Biochemist: What surface does this minibinder cover on its target, the Pseudomonas chemotaxis protein CheW?

Structural biologist: Mostly strands and nearby loops, mixing hydrophobic and charged side chains. The binder lays its first helix across them, with its third alongside. All structures and binding effects here are computed, not measured, and may be mistaken.

Biochemist: The target sequence is MVDSTQGLELVRQYLMFNLGGETYGVGIHAIREIIEYPGVTTIPLAPAFLHGVINLRGAVVPVLDLSVRFGREPTVINRRTCIVVVEVAQGEALHMLGVLVDAVSEVREVEASEVESRPQFGTGLRNDFVTAMLRREQGFIPILDVAAVLSLGELESLIEAGSQTPIESSDG

The starting binder is QPPSARSIRRLMKEIYLLKLTYLIRRLRKRIRNGERTPEIERKLREYIELYREFREADPDDPELISSLMRRFIRAAQ

The predicted pose of the binder on its target:
Amino acid sequence: MVDSTQGLELVRQYLMFNLGGETYGVGIHAIREIIEYPGVTTIPLAPAFLHGVINLRGAVVPVLDLSVRFGREPTVINRRTCIVVVEVAQGEALHMLGVLVDAVSEVREVEASEVESRPQFGTGLRNDFVTAMLRREQGFIPILDVAAVLSLGELESLIEAGSQTPIESSDG
Amino acid sequence: QPPSARSIRRLMKEIYLLKLTYLIRRLRKRIRNGERTPEIERKLREYIELYREFREADPDDPELISSLMRRFIRAAQ
């Protein structure tokens, strides 16, 4: 039985990933692919949360540092660092964006009883970045609202400003 | 190959099998509900074939996994 208000969305299937010692989830419907960190082309004068861009099969894909987006220190690149490439709708357009993560771990199907509504925190992580919380034995795993976290308007402007220079080499 | 690359490809295979299962179910439901069109039938056939190929794909073959992902992306347009 499918909730008609959510349309054709995948049943509560999430990719679990690590960032800054914390675990997060993202719905797999948004995921296009996951790649080992190949390095990026940096954009001069870009906001700190824009780690850089990659050339993914001819497309320029901005790569965001979620730690910086959350107001924390930049992600440290290591051997397990990945980019999770997501697809996000804005109006009628689809945008590809990369999310820099410390590691990916598993895809997990989650029962409705494990899901709690968006938190009403007075401090900490912004409520509009999170669609839900998954209950754990100790604490919760935030499920990210990819569109809210990525601020597509800001990114679209940055991509347009930098799009005159093609990214020639494959990363890696 | 590095162990992280293999783990990533296994995750991608799992993710795409889940996506295809969901899409196949949705198209079959639309057909049962009277939305039988040539385009829906074509997409259903493409998704079923992609599902079969992803299921059989060796995650240690990165070119095959990438190729199947590109076919999915074109089919989903």

Each variant is compared with the reference, the best design so far. What does M to D at position 69 do?

Structural biologist: Binder M69, in the third helix, rests against target E33. Predicted binding is much weaker. D69 forms a salt bridge with target R57 but sits near the negative E33, and binder K19 loses its hydrogen bond to the target's H29 backbone. Repulsion and lost packing probably outweigh the bridge.

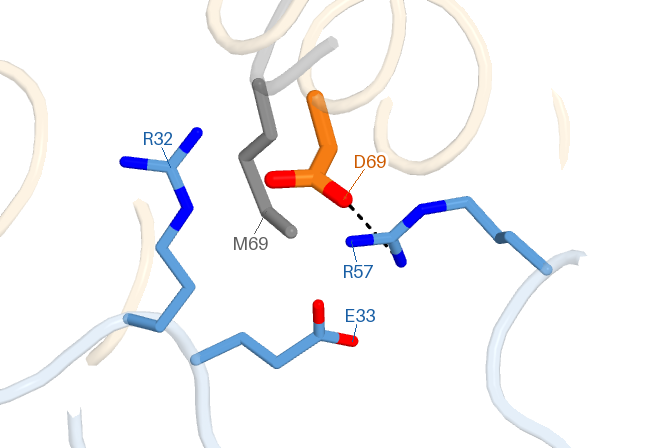
M to D at position 69 near target R32, E33 and R57, with the old side chain gray, the new one orange and target residues blue. Each close-up shows one of several predicted models, with close polar atoms joined by dashes; the text counts only contacts that most of the models share.

Biochemist: What about A to Y at position 5 with Y to H at position 22?

Structural biologist: In the first helix, A5 touches target E36, while Y22 lies against target E9 and L10 and hydrogen-bonds to the E9 backbone. The pair is predicted to weaken binding greatly. Y5 only grazes target V104, and H22 keeps L10 but bonds to the target's Q6 backbone instead. Tyrosine may be too bulky at position 5, though either mutation could be responsible.

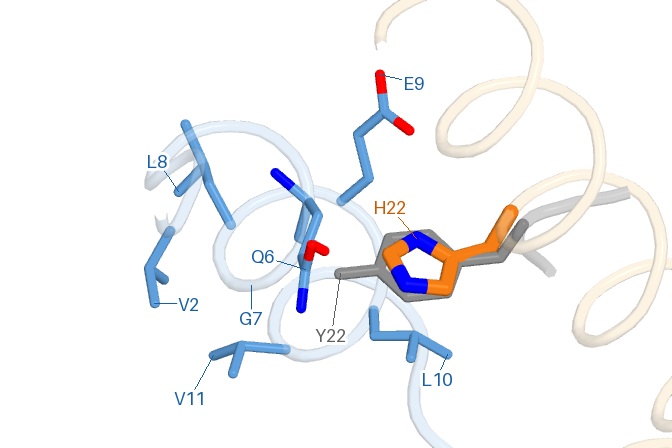
Y to H at position 22, with target V2 and Q6 through V11.

Biochemist: And A to M at position 5 with M to I at position 12?

Structural biologist: A5 meets target E36, and M12, also in the first helix, lies over target E33 and I34. This variant is predicted to bind far more weakly, and it has no reliable placement on the target. Isoleucine branches close to the backbone and might fit poorly, but I cannot separate the two mutations.

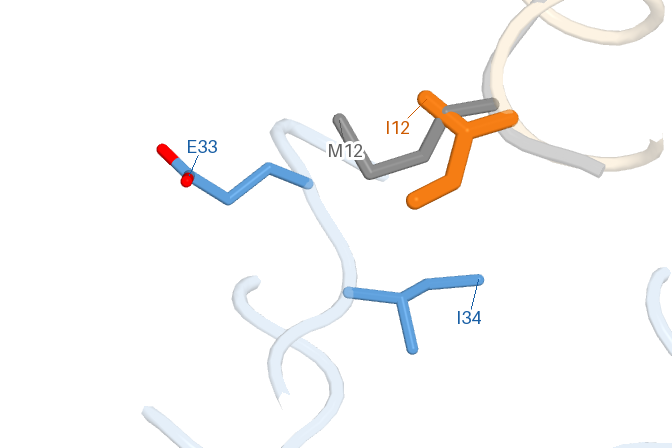
M to I at position 12 by target E33 and I34, with the variant superposed on the reference pose.

Biochemist: How does Y to N at position 22 fare?

Structural biologist: It replaces the ring that contacts target E9 and L10. Predicted binding is much stronger, and this becomes the reference. N22 touches target V11 and hydrogen-bonds to target Q13. A short amide can both donate and accept hydrogen bonds, which plausibly suits the glutamine at this edge of the site.

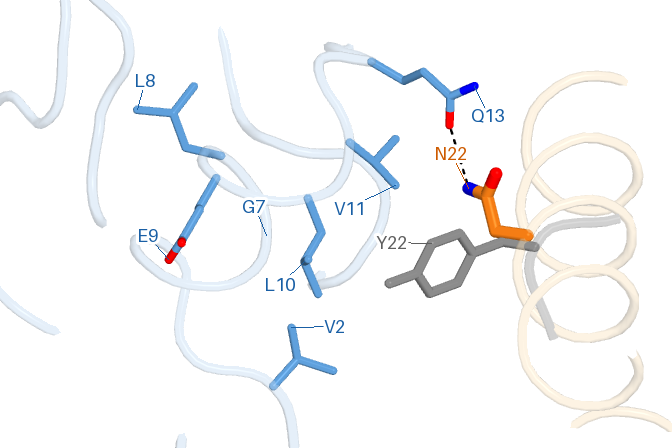
Y to N at position 22, with target V2, G7 through V11, and Q13.

Biochemist: What of S to L at position 4 with S to Q at position 66?

Structural biologist: S4, where the first helix begins, hydrogen-bonds to target E36; S66, in the third, has no lasting target contact. Together the mutations are predicted to strengthen binding, so both join N22 in the reference. L4 nestles against target E36, R80 and C82, while Q66 still makes no regular contact. Leucine covering the cysteine and the carbon stems of those charged residues is a plausible cause, but no variant isolates it.

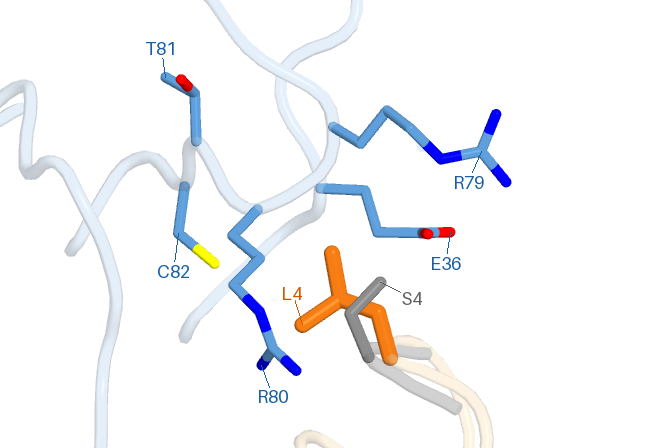
S to L at position 4, with target E36, R79, R80, T81 and C82.

Biochemist: Suppose we take L to T at position 11 and M to Y at position 12?

Structural biologist: In the first helix, L11 sits against target V104 and E106, and M12 against target E33 and I34. Predicted binding is far weaker, with no trustworthy bound arrangement. Threonine offers less hydrophobic surface and tyrosine needs more room, so either might spoil the fit against these strands.

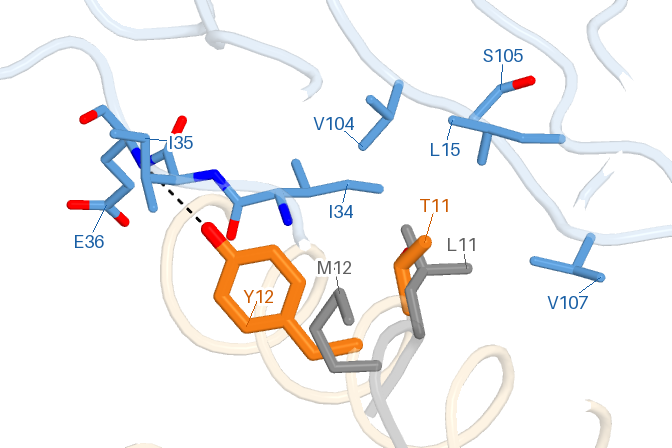
L to T at position 11 and M to Y at position 12, with target L15, I34 through E36, V104, S105 and V107.

Biochemist: And M to L at position 12 with L to I at position 50?

Structural biologist: M12 covers target E33 and I34, while L50, in the second helix, has no consistent target partner. Predicted binding is essentially unchanged, so the reference stays. L12 keeps the same contacts and I50 gains none. Leucine, hydrophobic and similar in size, seems an adequate substitute for methionine here.

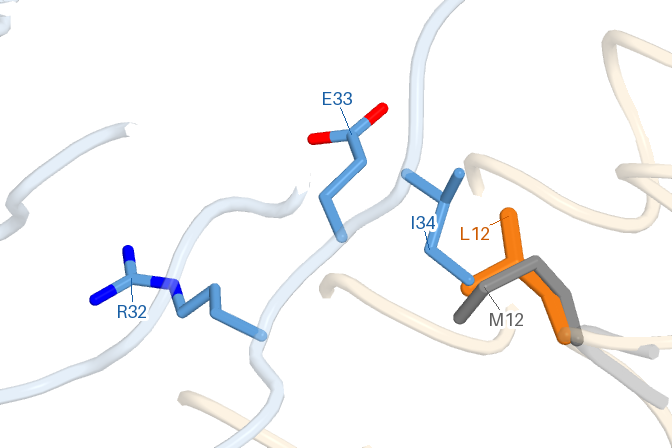
M to L at position 12, with target R32, E33 and I34.

Biochemist: What happens with I to M at both positions 8 and 15?

Structural biologist: Both face the target from the first helix, I8 meeting its I34, E36 and C82, and I15 its I28, I31 and V107. The variant is predicted to bind much more weakly. Both methionines retain those partners, and M8 adds target I35. Nearby, binder L11 and K19 gain contacts, but binder L4, M12 and E14 lose target C82, I34 and V107, respectively. Longer, more flexible side chains may unsettle the surrounding packing.

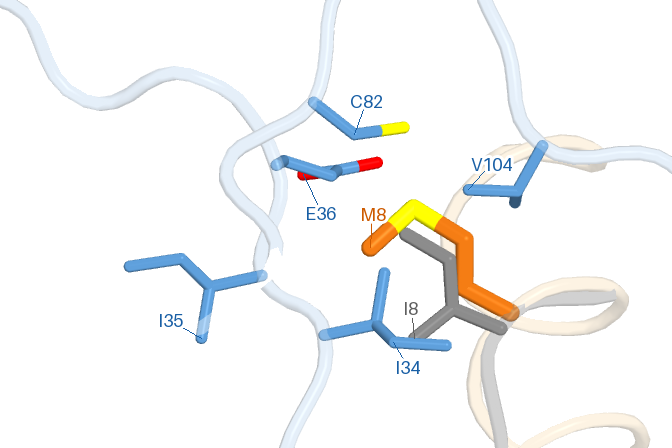
I to M at position 8, with target I34, I35, E36, C82 and V104.

Biochemist: What does A to S at position 76 do?

Structural biologist: A76, near the end of the third helix, has no regular contact with the target. Predicted binding is about the same, and the mutation is not kept. The serine finds no partner either, which probably explains it.

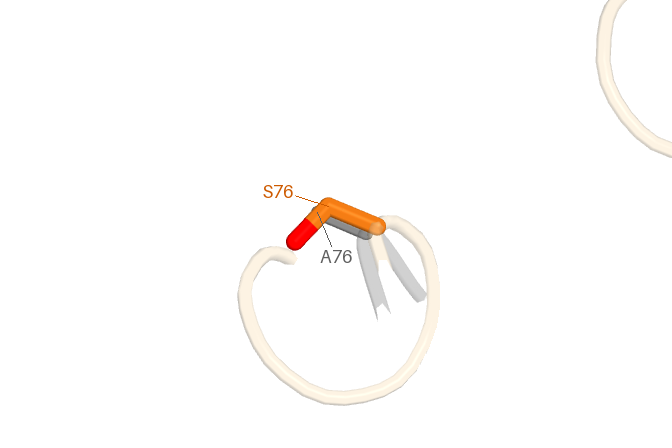
A to S at position 76, with no target residue close enough to draw.

Biochemist: How about K to R at position 29 with E to Y at position 41?

Structural biologist: Neither binder residue, in the first and second helices respectively, engages the target steadily. The pair leaves predicted binding much as it was, and the reference stands. R29 and Y41 also stay outside the interface. Binder L4 loses target C82, apparently at little cost.

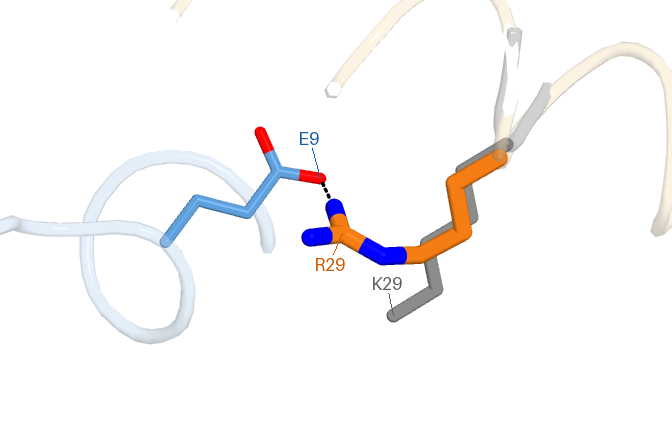
K to R at position 29, with target E9.

Biochemist: And P to T at position 2?

Structural biologist: P2 lies in the loop before the first helix, without a stable target contact. There is no appreciable change in predicted binding, so proline stays. T2 does hydrogen-bond to target E36, but at an exposed chain end that bond may merely replace one to water.

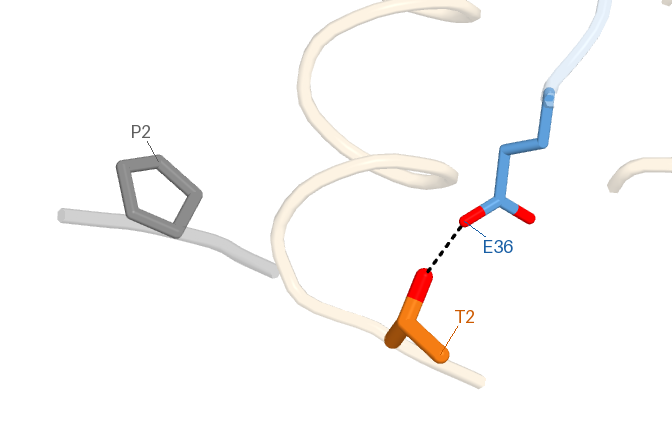
P to T at position 2 by target E36, with the old binder superposed on the new pose.

Biochemist: What about I to M at position 8 alone?

Structural biologist: I8 fits against target I34, E36 and C82. The mutation is predicted to weaken binding, though less than the double methionine did. M8 again adds target I35, and binder L11 gains target I34 and V107, while binder L4 and E14 lose target C82 and V107, respectively. Compact isoleucine seems to fit its neighbors better. The comparison also suggests that methionine at position 15 carries its own cost.

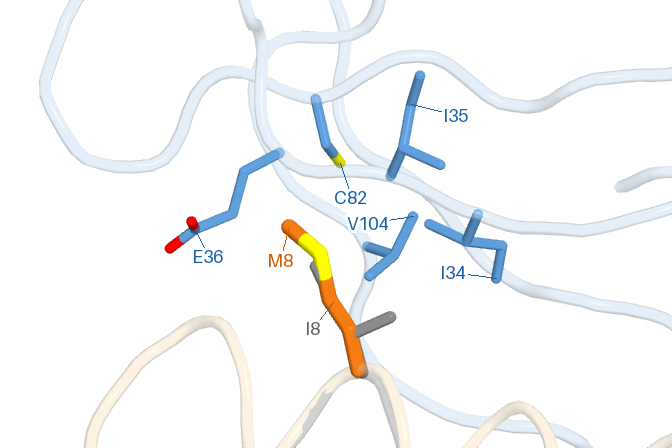
I to M at position 8 alone, with target I34, I35, E36, C82 and V104.

Biochemist: How does L to F at position 18 compare?

Structural biologist: L18, in the first helix, leans on target Q13 and I28. Predicted binding holds roughly level, and leucine is retained. F18 keeps both partners and reaches target V107 and E109. There seems to be room for a ring, but the contacts do not explain why it brings no gain.

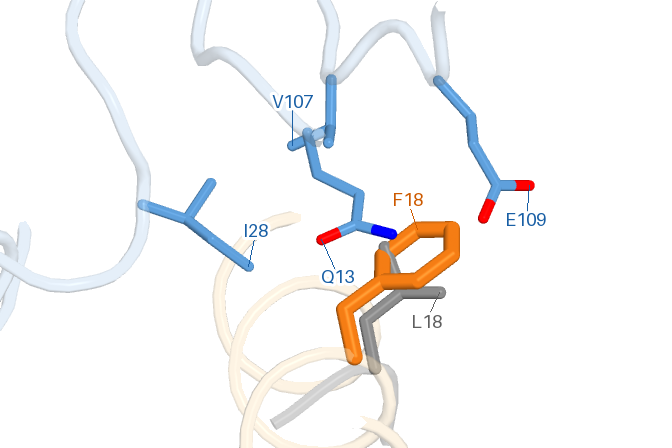
L to F at position 18, with target Q13, I28, V107 and E109.

Biochemist: And L to W at position 11?

Structural biologist: L11 lies against target V104 and E106. With tryptophan, predicted binding is much weaker, and the binder has no dependable pose. The large ring probably cannot fit between helix and strand. Together with the threonine variant, which also altered position 12, this hints at a need for a medium-sized hydrophobic residue.

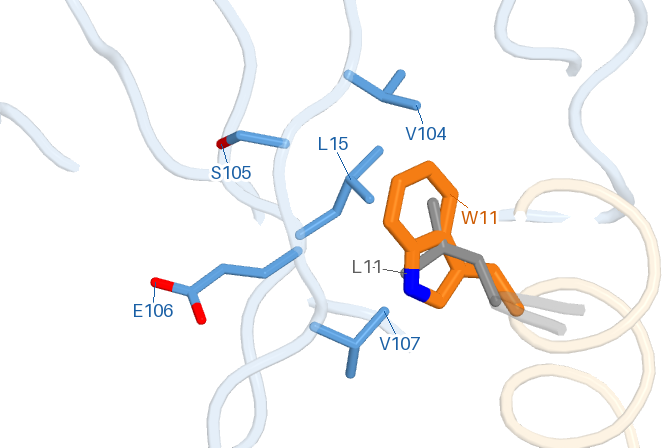
L to W at position 11, with target L15 and V104 through V107.

Biochemist: What does S to E at position 7 do?

Structural biologist: S7, in the first helix, has no persistent target contact. Predicted binding is practically unchanged, so serine remains. E7 forms a salt bridge with target R80, and binder R70 no longer sits near the like-charged target R57. Both look helpful, but exposed charges are screened by water and may contribute little.

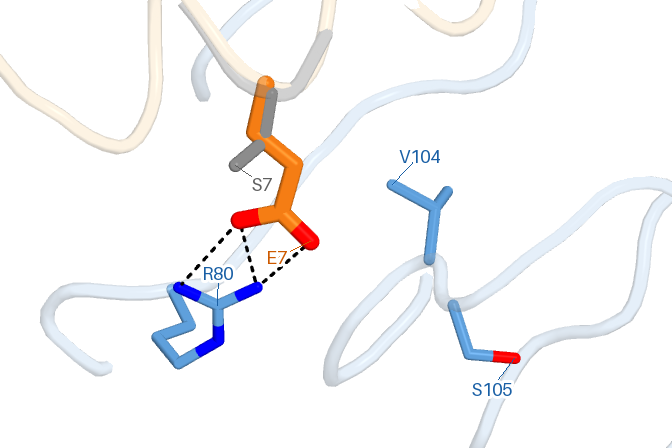
S to E at position 7, with target R80, V104 and S105.

Biochemist: Which design is best overall?

Structural biologist: The one carrying Y to N at position 22, S to L at position 4 and S to Q at position 66. It is predicted to bind much more tightly than the start, with a confidently modelled interface.

Its sequence is QPPLARSIRRLMKEIYLLKLTNLIRRLRKRIRNGERTPEIERKLREYIELYREFREADPDDPELIQSLMRRFIRAAQ

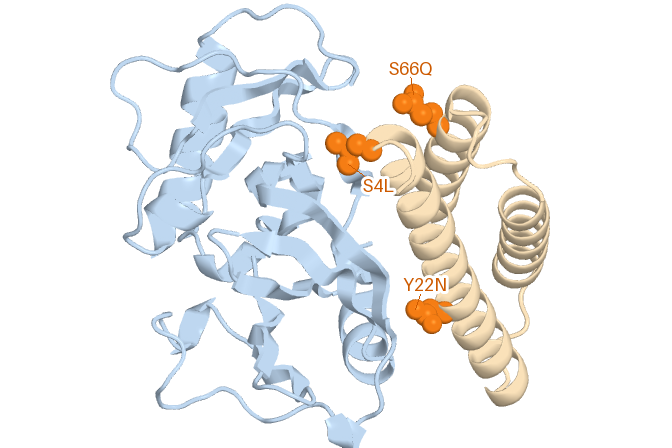
The final complex, with the target pale blue, the binder pale orange and side chains differing from the start as orange spheres.

Biochemist: So what does this target want from a binder?

Structural biologist: The predictions favor a well-fitted hydrophobic stripe along the first helix: isoleucine at 8 against target I34 and C82, leucine at 11 against target V104, methionine or leucine at 12 over target I34, and isoleucine at 15 against target I28, I31 and V107. Position 18 accepts leucine or phenylalanine. At the stripe's ends, they favor asparagine at 22, bonding to target Q13, and probably leucine at 4. Binder Y16 and K19 hydrogen-bond to the target backbone, and binder I73 rests on target R32, though none of these is varied.

The predictions argue against tryptophan at 11, methionine at 8 and probably 15, and aspartate at 69, where methionine suits target E33 better. Larger residues at 5 remain suspect, having appeared only in pairs. An extra hydrogen bond or salt bridge at the rim brings no clear predicted gain.